Biochemist: The target is an ArsR family transcriptional regulator from Halobacteria.

Target sequence: MSTSETVTSDTSPESGWEPVRELPPSAKLVAKVLEYNGSLTQSQLAEETLLPPRTVRYALSRLEEVGVVESRFSFADARKRIYSLTIE

Starting nanobody, numbered sequentially along the chain: QVQLQESGGGLVQAGGSLRLSCAASGRTSDLQSVGWFRQAPGKEREFVTAIIWDGDKTNYADSVKGRFTISRDNAKNTAYLQMNSLKPEDTAVYYCAGSTDYTWRREEQYDYWGQGTQVTVSS

Backbone model:
């Protein structure tokens, strides 16, 4: 049995991403767009992903269920709900 | 409110190096991200790099990866942009920006802006 210690550099930064592996492609895209941009609103996510708004909402729901994404209201504008990755 | 002040701009020959500073004052505990944007004459302002204020995470535009490094000094409430291997295409006014949100590249998510510092790279 080979040891996994010999390839630790390839797996460490992505350990929090495992729950995303089994999610739909739309959720994977939304997560990667958040990684690239930081926090975004649903409308900004629709712009960046080119997905329909309802598809973005579904993707966010799936990501929140597995704990990869969280939302909060923006400090600068409390009418804006923003989403961000919880994983590093 | 947060106030941001850039310094360190100037004229440098291609291939040279320059270090910009962004001093933050006021309610700096509100900052989540600090970044650098630049605007060349006749072009729209573009993202250069950003850092999470209370962490080590950074994000770089592809055009500057490997040449530019962002860092910060908590004791001085200052972010730095080390620019190496400068090219004439790097000529621009460089702006420091701060956000109370976790953000990288979208300038509209940055609430605080400095006045800008000119960087000119001659061939």
């Amino acid at each position: 049995m080979s040891t996994s210690e010999t390839v630790t550099s390839d797996t460490s930064p992505e350990s929090g991403w495992e729950p995303v592996r089994e999610l739909p492609p739309s959720a994977k895209l939304v997560a990667k767009v958040l990684e690239y941009n930081g926090s975004l609103t649903q409308s900004q996510l629709a712009e960046e992903t080119l997905l329909p708004p309802r598809t973005v909402r579904y993707a966010l729901s799936r990501l929140e269920e597995v704990g990869v994404v969280e939302s909060r209201f923006s400090f600068a504008d409390a009418r804006k709900r923003i989403y961000s990755l919880t994983i590093e | 409110q947060v106030q941001l002040q850039e310094s360190g701009g100037g004229l440098v020959q291609a291939g040279g190096s320059l270090r910009l500073s962004c001093a933050a004052s006021g309610r700096t505990s509100d900052l989540q991200s600090v970044g650098w944007f630049r605007q060349a004459p006749g072009k729209e302002r573009e993202f250069v790099t950003a850092i999470i204020w209370d962490g080590d995470k950074t994000n770089y535009a592809d055009s500057v990866k490997g040449r530019f490094t962002i860092s910060r000094d908590n004791a001085k409430n200052t972010a730095y942009l080390q620019m190496n291997s400068l090219k004439p295409e790097d000529t621009a006014v460089y702006y420091c920006a701060g956000s109370t949100d976790y953000t990288w590249r979208r300038e509209e998510q940055y609430d605080y802006w400095g006045q800008g510092t000119q960087v000119t790279v001659s061939s």

Structural biologist: Every structure and outcome here is computed, and no binding has been measured.

Biochemist: The first variant is R105W, in the nanobody's CDR3. What does it do?

Structural biologist: The starting design has no reliably predicted binding position, so Arg105 has no known partner. The change is predicted to destabilize the complex. The tryptophan variant is also left without a clear position, so no contact explains the result. The starting design remains the current lead.

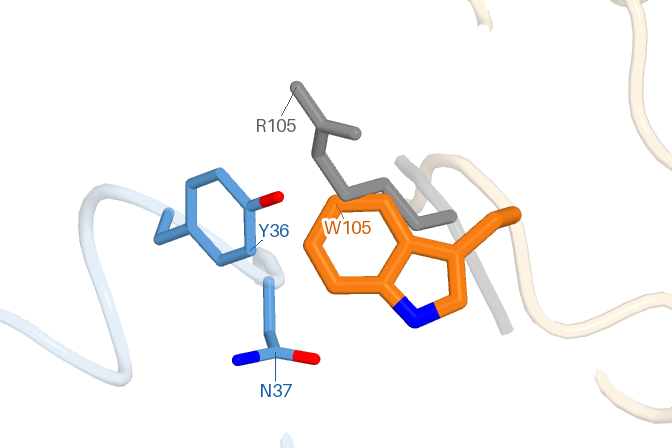
R105W near target Tyr36 and Asn37, with the old side chain in gray, the new one in orange and target residues in blue. Throughout, dashed lines are the polar contacts of just the one model drawn; the text follows the consensus of the predictions, so the two can differ.

Biochemist: What about K57L, in CDR2?

Structural biologist: Lys57 likewise has no contacts that can be trusted. Leucine is predicted to destabilize the complex and is not kept. It replaces a charge with a hydrophobic group, but with the docking still uncertain, the cause is unclear.

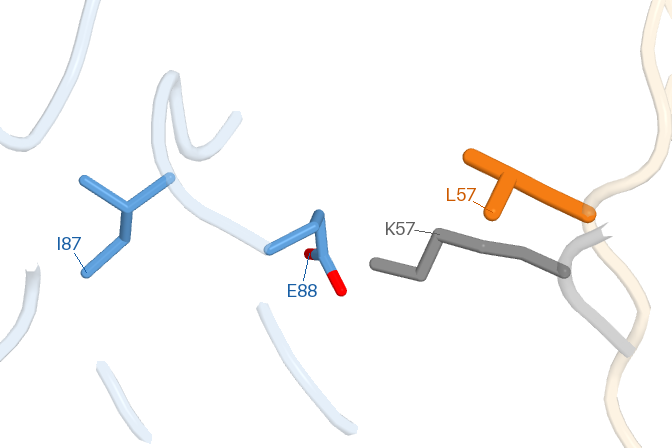
K57L with target Ile87 and Glu88.

Biochemist: And T100S, which removes a methyl group in CDR3?

Structural biologist: Thr100 cannot be placed against the target either. Predicted stability is essentially unchanged, so the current lead stands. The serine does rest against target Phe75, though that brings no overall gain.

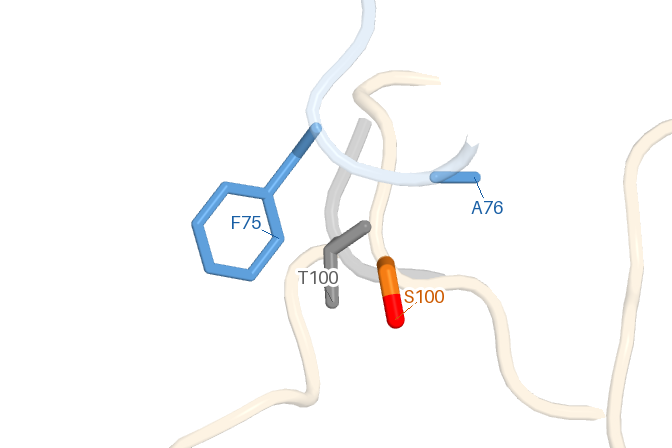
T100S beside target Phe75 and Ala76.

Biochemist: Y102F takes a hydroxyl off the same loop. How does it fare?

Structural biologist: Tyr102 has no defined partner. This change is predicted to stabilize the complex, and the variant becomes the current lead. The nanobody now has a definite position: Phe102 lies against target Gly38 and Ser84, and its backbone hydrogen-bonds with target Ser39, including a main-chain pairing. A ring without a hydroxyl is easier to bury, which may let the loop settle close enough for those bonds.

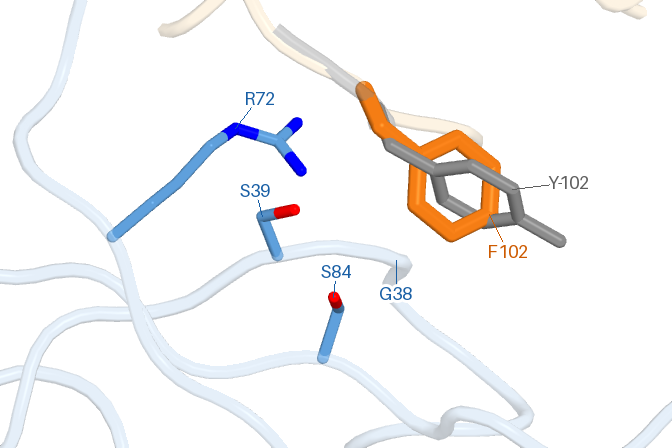
Y102F among target Gly38, Ser39, Arg72 and Ser84.

Biochemist: What happens next door, with D101G?

Structural biologist: In the current lead, Asp101 hydrogen-bonds to target Ser74 and the backbone of Phe75, and sits against Ser74 and Ile82. Glycine is predicted to destabilize the complex greatly, and the defined docking disappears. The carboxylate probably anchors the loop, while glycine removes that anchor and adds flexibility. Asp101 stays.

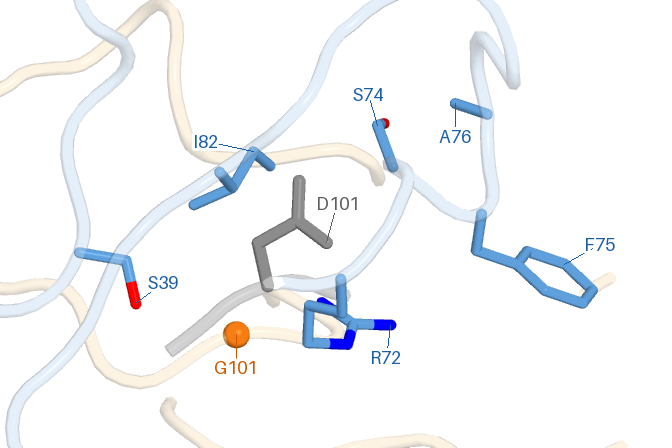
D101G with target Ser39, Arg72, Ser74, Phe75, Ala76 and Ile82.

Biochemist: Back at position 105, what does R105Y do?

Structural biologist: Arg105 now lies along target Tyr36 and hydrogen-bonds to it. A large destabilization is predicted for tyrosine, so arginine is retained. The variant has no dependable binding position. Tyrosine can also stack and form hydrogen bonds, so what is missing may be arginine's flexible reach or its charge.

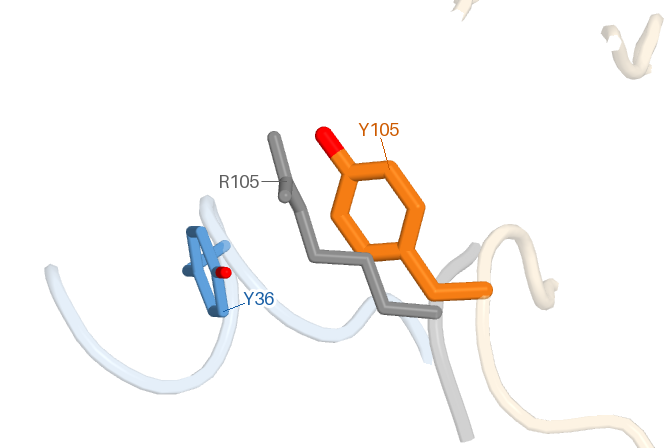
R105Y next to target Tyr36.

Biochemist: How about D56W, in CDR2?

Structural biologist: Asp56 makes no consistent contact with the target. The change is predicted to destabilize the complex severely and is dropped. The nanobody no longer docks in a clear way, which no lost side-chain contact explains. A bulky indole might disturb the shape of CDR2, but that is a guess.

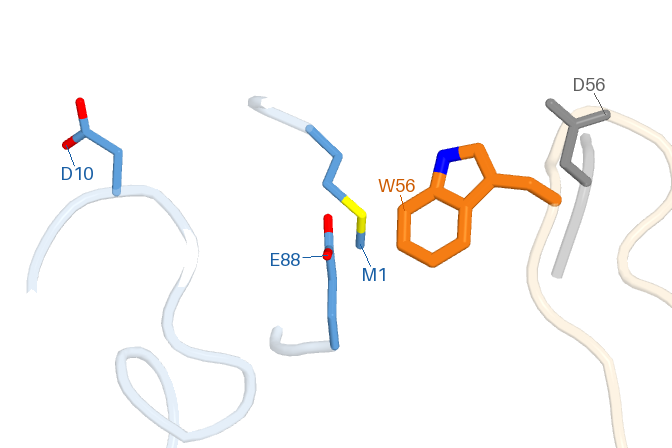
D56W with target Met1, Asp10 and Glu88.

Biochemist: And an aliphatic side chain at 105, with R105L?

Structural biologist: The starting point is again Arg105, packed and hydrogen-bonded against target Tyr36. Leucine is predicted to destabilize the complex sharply, leaving its geometry unresolved. Tryptophan, tyrosine and leucine all fall short of arginine, which suggests that hydrophobic bulk cannot replace a long, positively charged donor here. The current lead is unchanged.

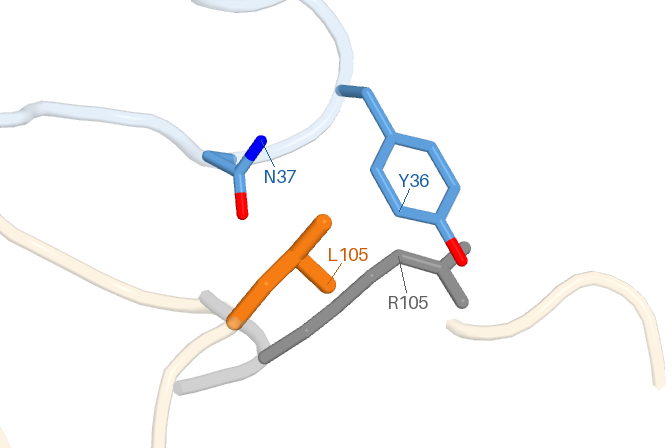
R105L near target Tyr36 and Asn37.

Biochemist: Q109N shortens a CDR3 side chain by one carbon. What follows?

Structural biologist: Gln109 hydrogen-bonds to the backbone of target Ser39. Asparagine is predicted to stabilize the complex, making this the current lead. It keeps that bond and adds one to target Gln44, so the shorter amide seems better placed to bridge them. The gain comes even though binder Phe102 loses touch with target Ser84, and binder Glu108 moves near the like charge of target Glu47.

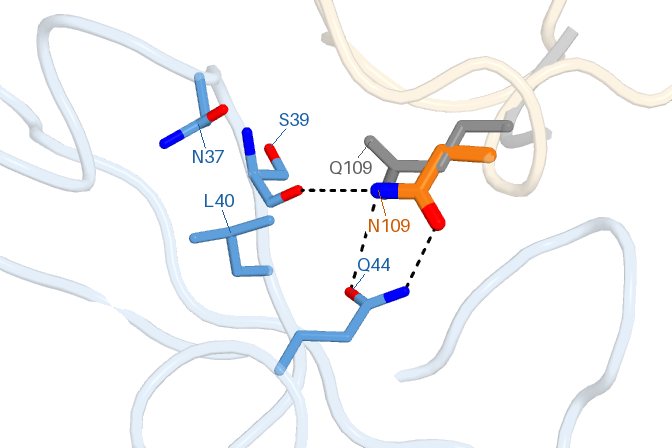
Q109N with target Asn37, Ser39, Leu40 and Gln44.

Biochemist: What if that position changes again, with N109H?

Structural biologist: Asn109 links the target's Ser39 backbone and Gln44. With histidine, the predicted destabilization is large, and the nanobody has no settled position. The ring is polar, but it is bigger and presents its donors and acceptors at different angles, so it probably cannot reproduce the bridge. Asparagine is kept.

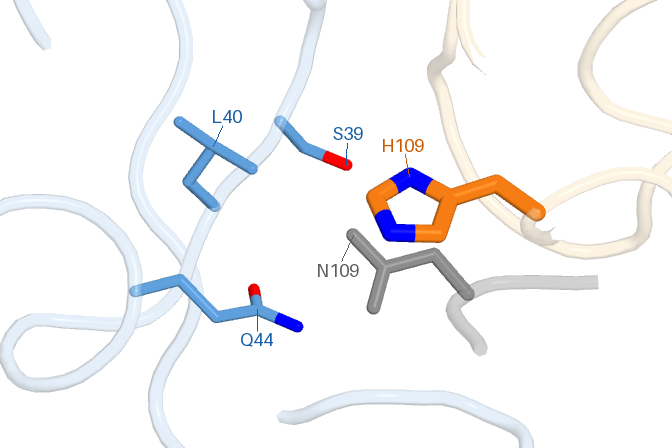
N109H beside target Ser39, Leu40 and Gln44.

Biochemist: What does N59Q do in CDR2?

Structural biologist: Asn59 only grazes target Tyr36. The change makes no real difference to predicted stability and is not carried forward. The longer glutamine reaches the backbone of Tyr36 with a hydrogen bond, while binder Asp101 loses its packing against target Ser74. The gain and the loss may cancel.

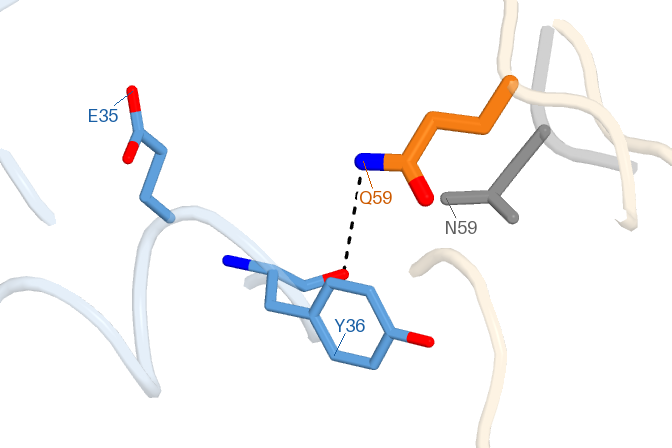
N59Q with target Glu35 and Tyr36.

Biochemist: And K57R, which keeps the positive charge?

Structural biologist: Lys57 rests against target Glu88. Arginine is predicted to stabilize the complex, and this variant takes over as the current lead. It rests against the same residue with no new bond, so the contacts do not explain the gain. Its broader guanidinium group may suit an acidic neighbor, and the earlier leucine result is at least compatible with a preference for positive charge.

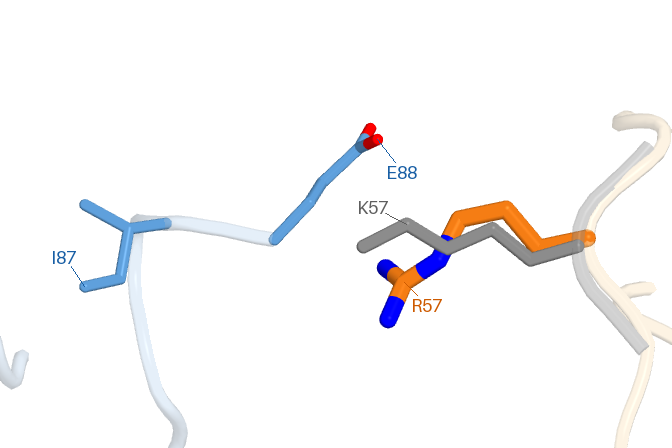
K57R near target Ile87 and Glu88.

Biochemist: T100Y puts a ring into CDR3. What is the result?

Structural biologist: Thr100 is in contact with target Phe75. The prediction is that tyrosine stabilizes the complex, so it joins the current lead. Tyr100 also meets Phe75, and binder Asp101 now packs there too. Since threonine and serine behave alike, the benefit probably comes from the broader surface a ring offers to the target's phenylalanine.

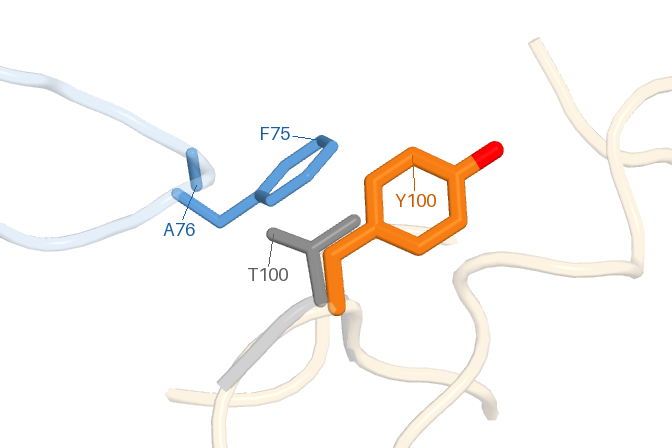
T100Y beside target Phe75 and Ala76.

Biochemist: What about N109I?

Structural biologist: Asn109 still holds its hydrogen bonds to target Ser39 and Gln44. Isoleucine is predicted to destabilize the complex heavily and is rejected. It merely brushes Ser39. Binder Arg106 gains contact with target Leu40, and binder Glu108 is no longer close to target Glu47, but these evidently do not compensate. Considering glutamine and histidine as well, this site appears to need a compact amide.

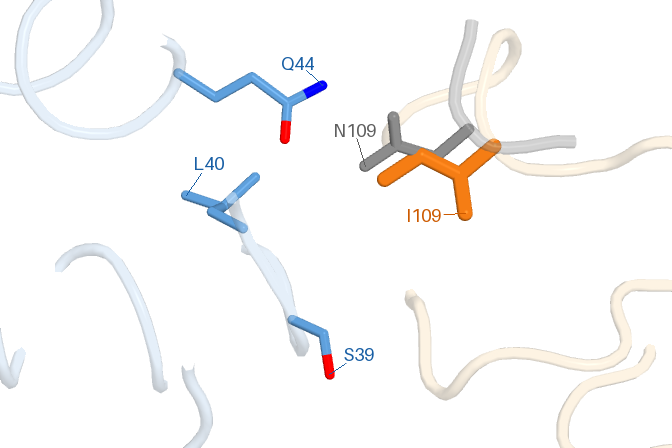
N109I with target Ser39, Leu40 and Gln44.

Biochemist: The next variant combines D30A in CDR1 with Y100F and E108D in CDR3. How does it compare?

Structural biologist: Asp30 and Tyr100 both lie against target Phe75, and Glu108 is near target Glu47. Together the changes are predicted to stabilize the complex, and all three enter the current lead. Ala30 has no persistent contact, Phe100 stays on Phe75, and Asp108 lightly touches target Gln44, with the close approach to Glu47 gone. Binder Arg106 also loses contact with target Asn37. Less charge repulsion could help, as could less polar surroundings for Phe75, but no single change can be credited.

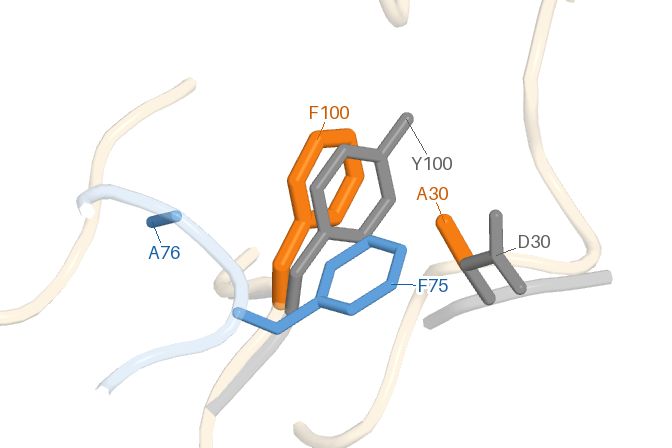
Y100F and D30A with target Phe75 and Ala76.

Biochemist: And D101G, T103S and W104F together, all in CDR3?

Structural biologist: By now Asp101 forms a salt bridge with target Arg72, hydrogen-bonds to Ser74 and the backbone of Phe75 and Ala76, and packs against Ser74, Phe75 and Ile82. Thr103 skims target Asn37, Gly38 and Ser39, while Trp104 lies on Asn37 and pairs with its backbone. The combination is predicted to destabilize the complex greatly, so none of it is kept.

Gly101 only brushes target Ser39, and Ser103 remains marginal. Phe104 preserves the Asn37 contacts and adds target Gly38, which binder Phe102 loses, and binder Asn59 gains a hydrogen bond to the target's Tyr36 backbone. Losing Asp101 is the likeliest cause, since D101G alone is very damaging in an earlier lead. The other two changes cannot be judged separately.

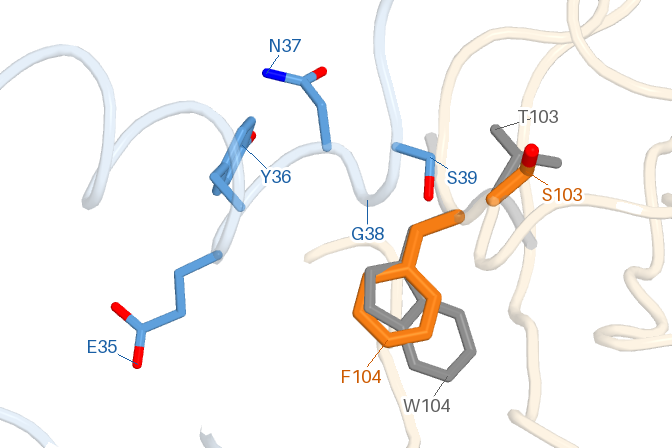
W104F and T103S with target Glu35, Tyr36, Asn37, Gly38 and Ser39.

Biochemist: Which design comes out best overall?

Structural biologist: The one carrying D30A, K57R, T100F, Y102F, E108D and Q109N relative to the start. It is predicted to form a far more stable complex, with a confidently modelled interface.

Final sequence: QVQLQESGGGLVQAGGSLRLSCAASGRTSALQSVGWFRQAPGKEREFVTAIIWDGDRTNYADSVKGRFTISRDNAKNTAYLQMNSLKPEDTAVYYCAGSFDFTWRREDNYDYWGQGTQVTVSS

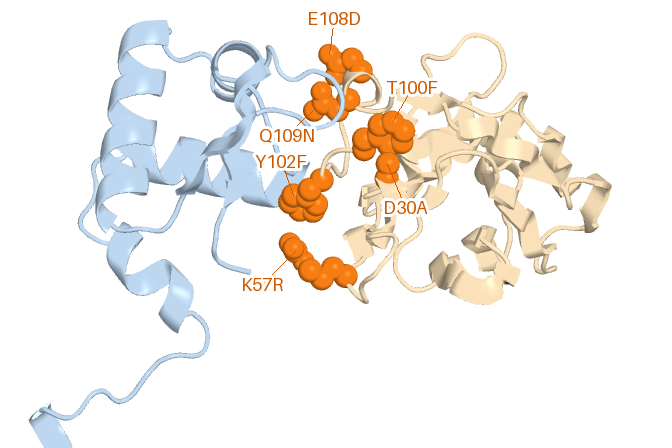
The whole final complex, with the target in pale blue, the binder in pale orange and side chains that differ from the start as orange spheres.

Biochemist: So what does this target want from a binder?

Structural biologist: The predictions favor an interface carried by CDR3. On one side, they favor an aromatic ring at binder position 100 against target Phe75, and aspartate at 101 to engage target Arg72, Ser74 and the nearby backbone. In the middle, phenylalanine at 102 covers target Gly38, while the main chain at 102 and 104 pairs with target Ser39 and Asn37.

Further along, they favor arginine at 105 against target Tyr36, and asparagine at 109 bridging target Ser39 and Gln44. Binder Arg106 forms salt bridges with target Glu47 and Glu48, though no variant tests it. Outside CDR3, arginine is preferred at 57, near target Glu88.

The predictions disfavor glycine at 101, the hydroxyl of tyrosine at 102, aromatic or aliphatic replacements at 105, histidine or isoleucine at 109, tryptophan at 56 and leucine at 57. A long acidic side chain near target Glu47 may also be worth avoiding. Overall, they favor rings at 100 and 102, with the charged and polar anchors around them left intact.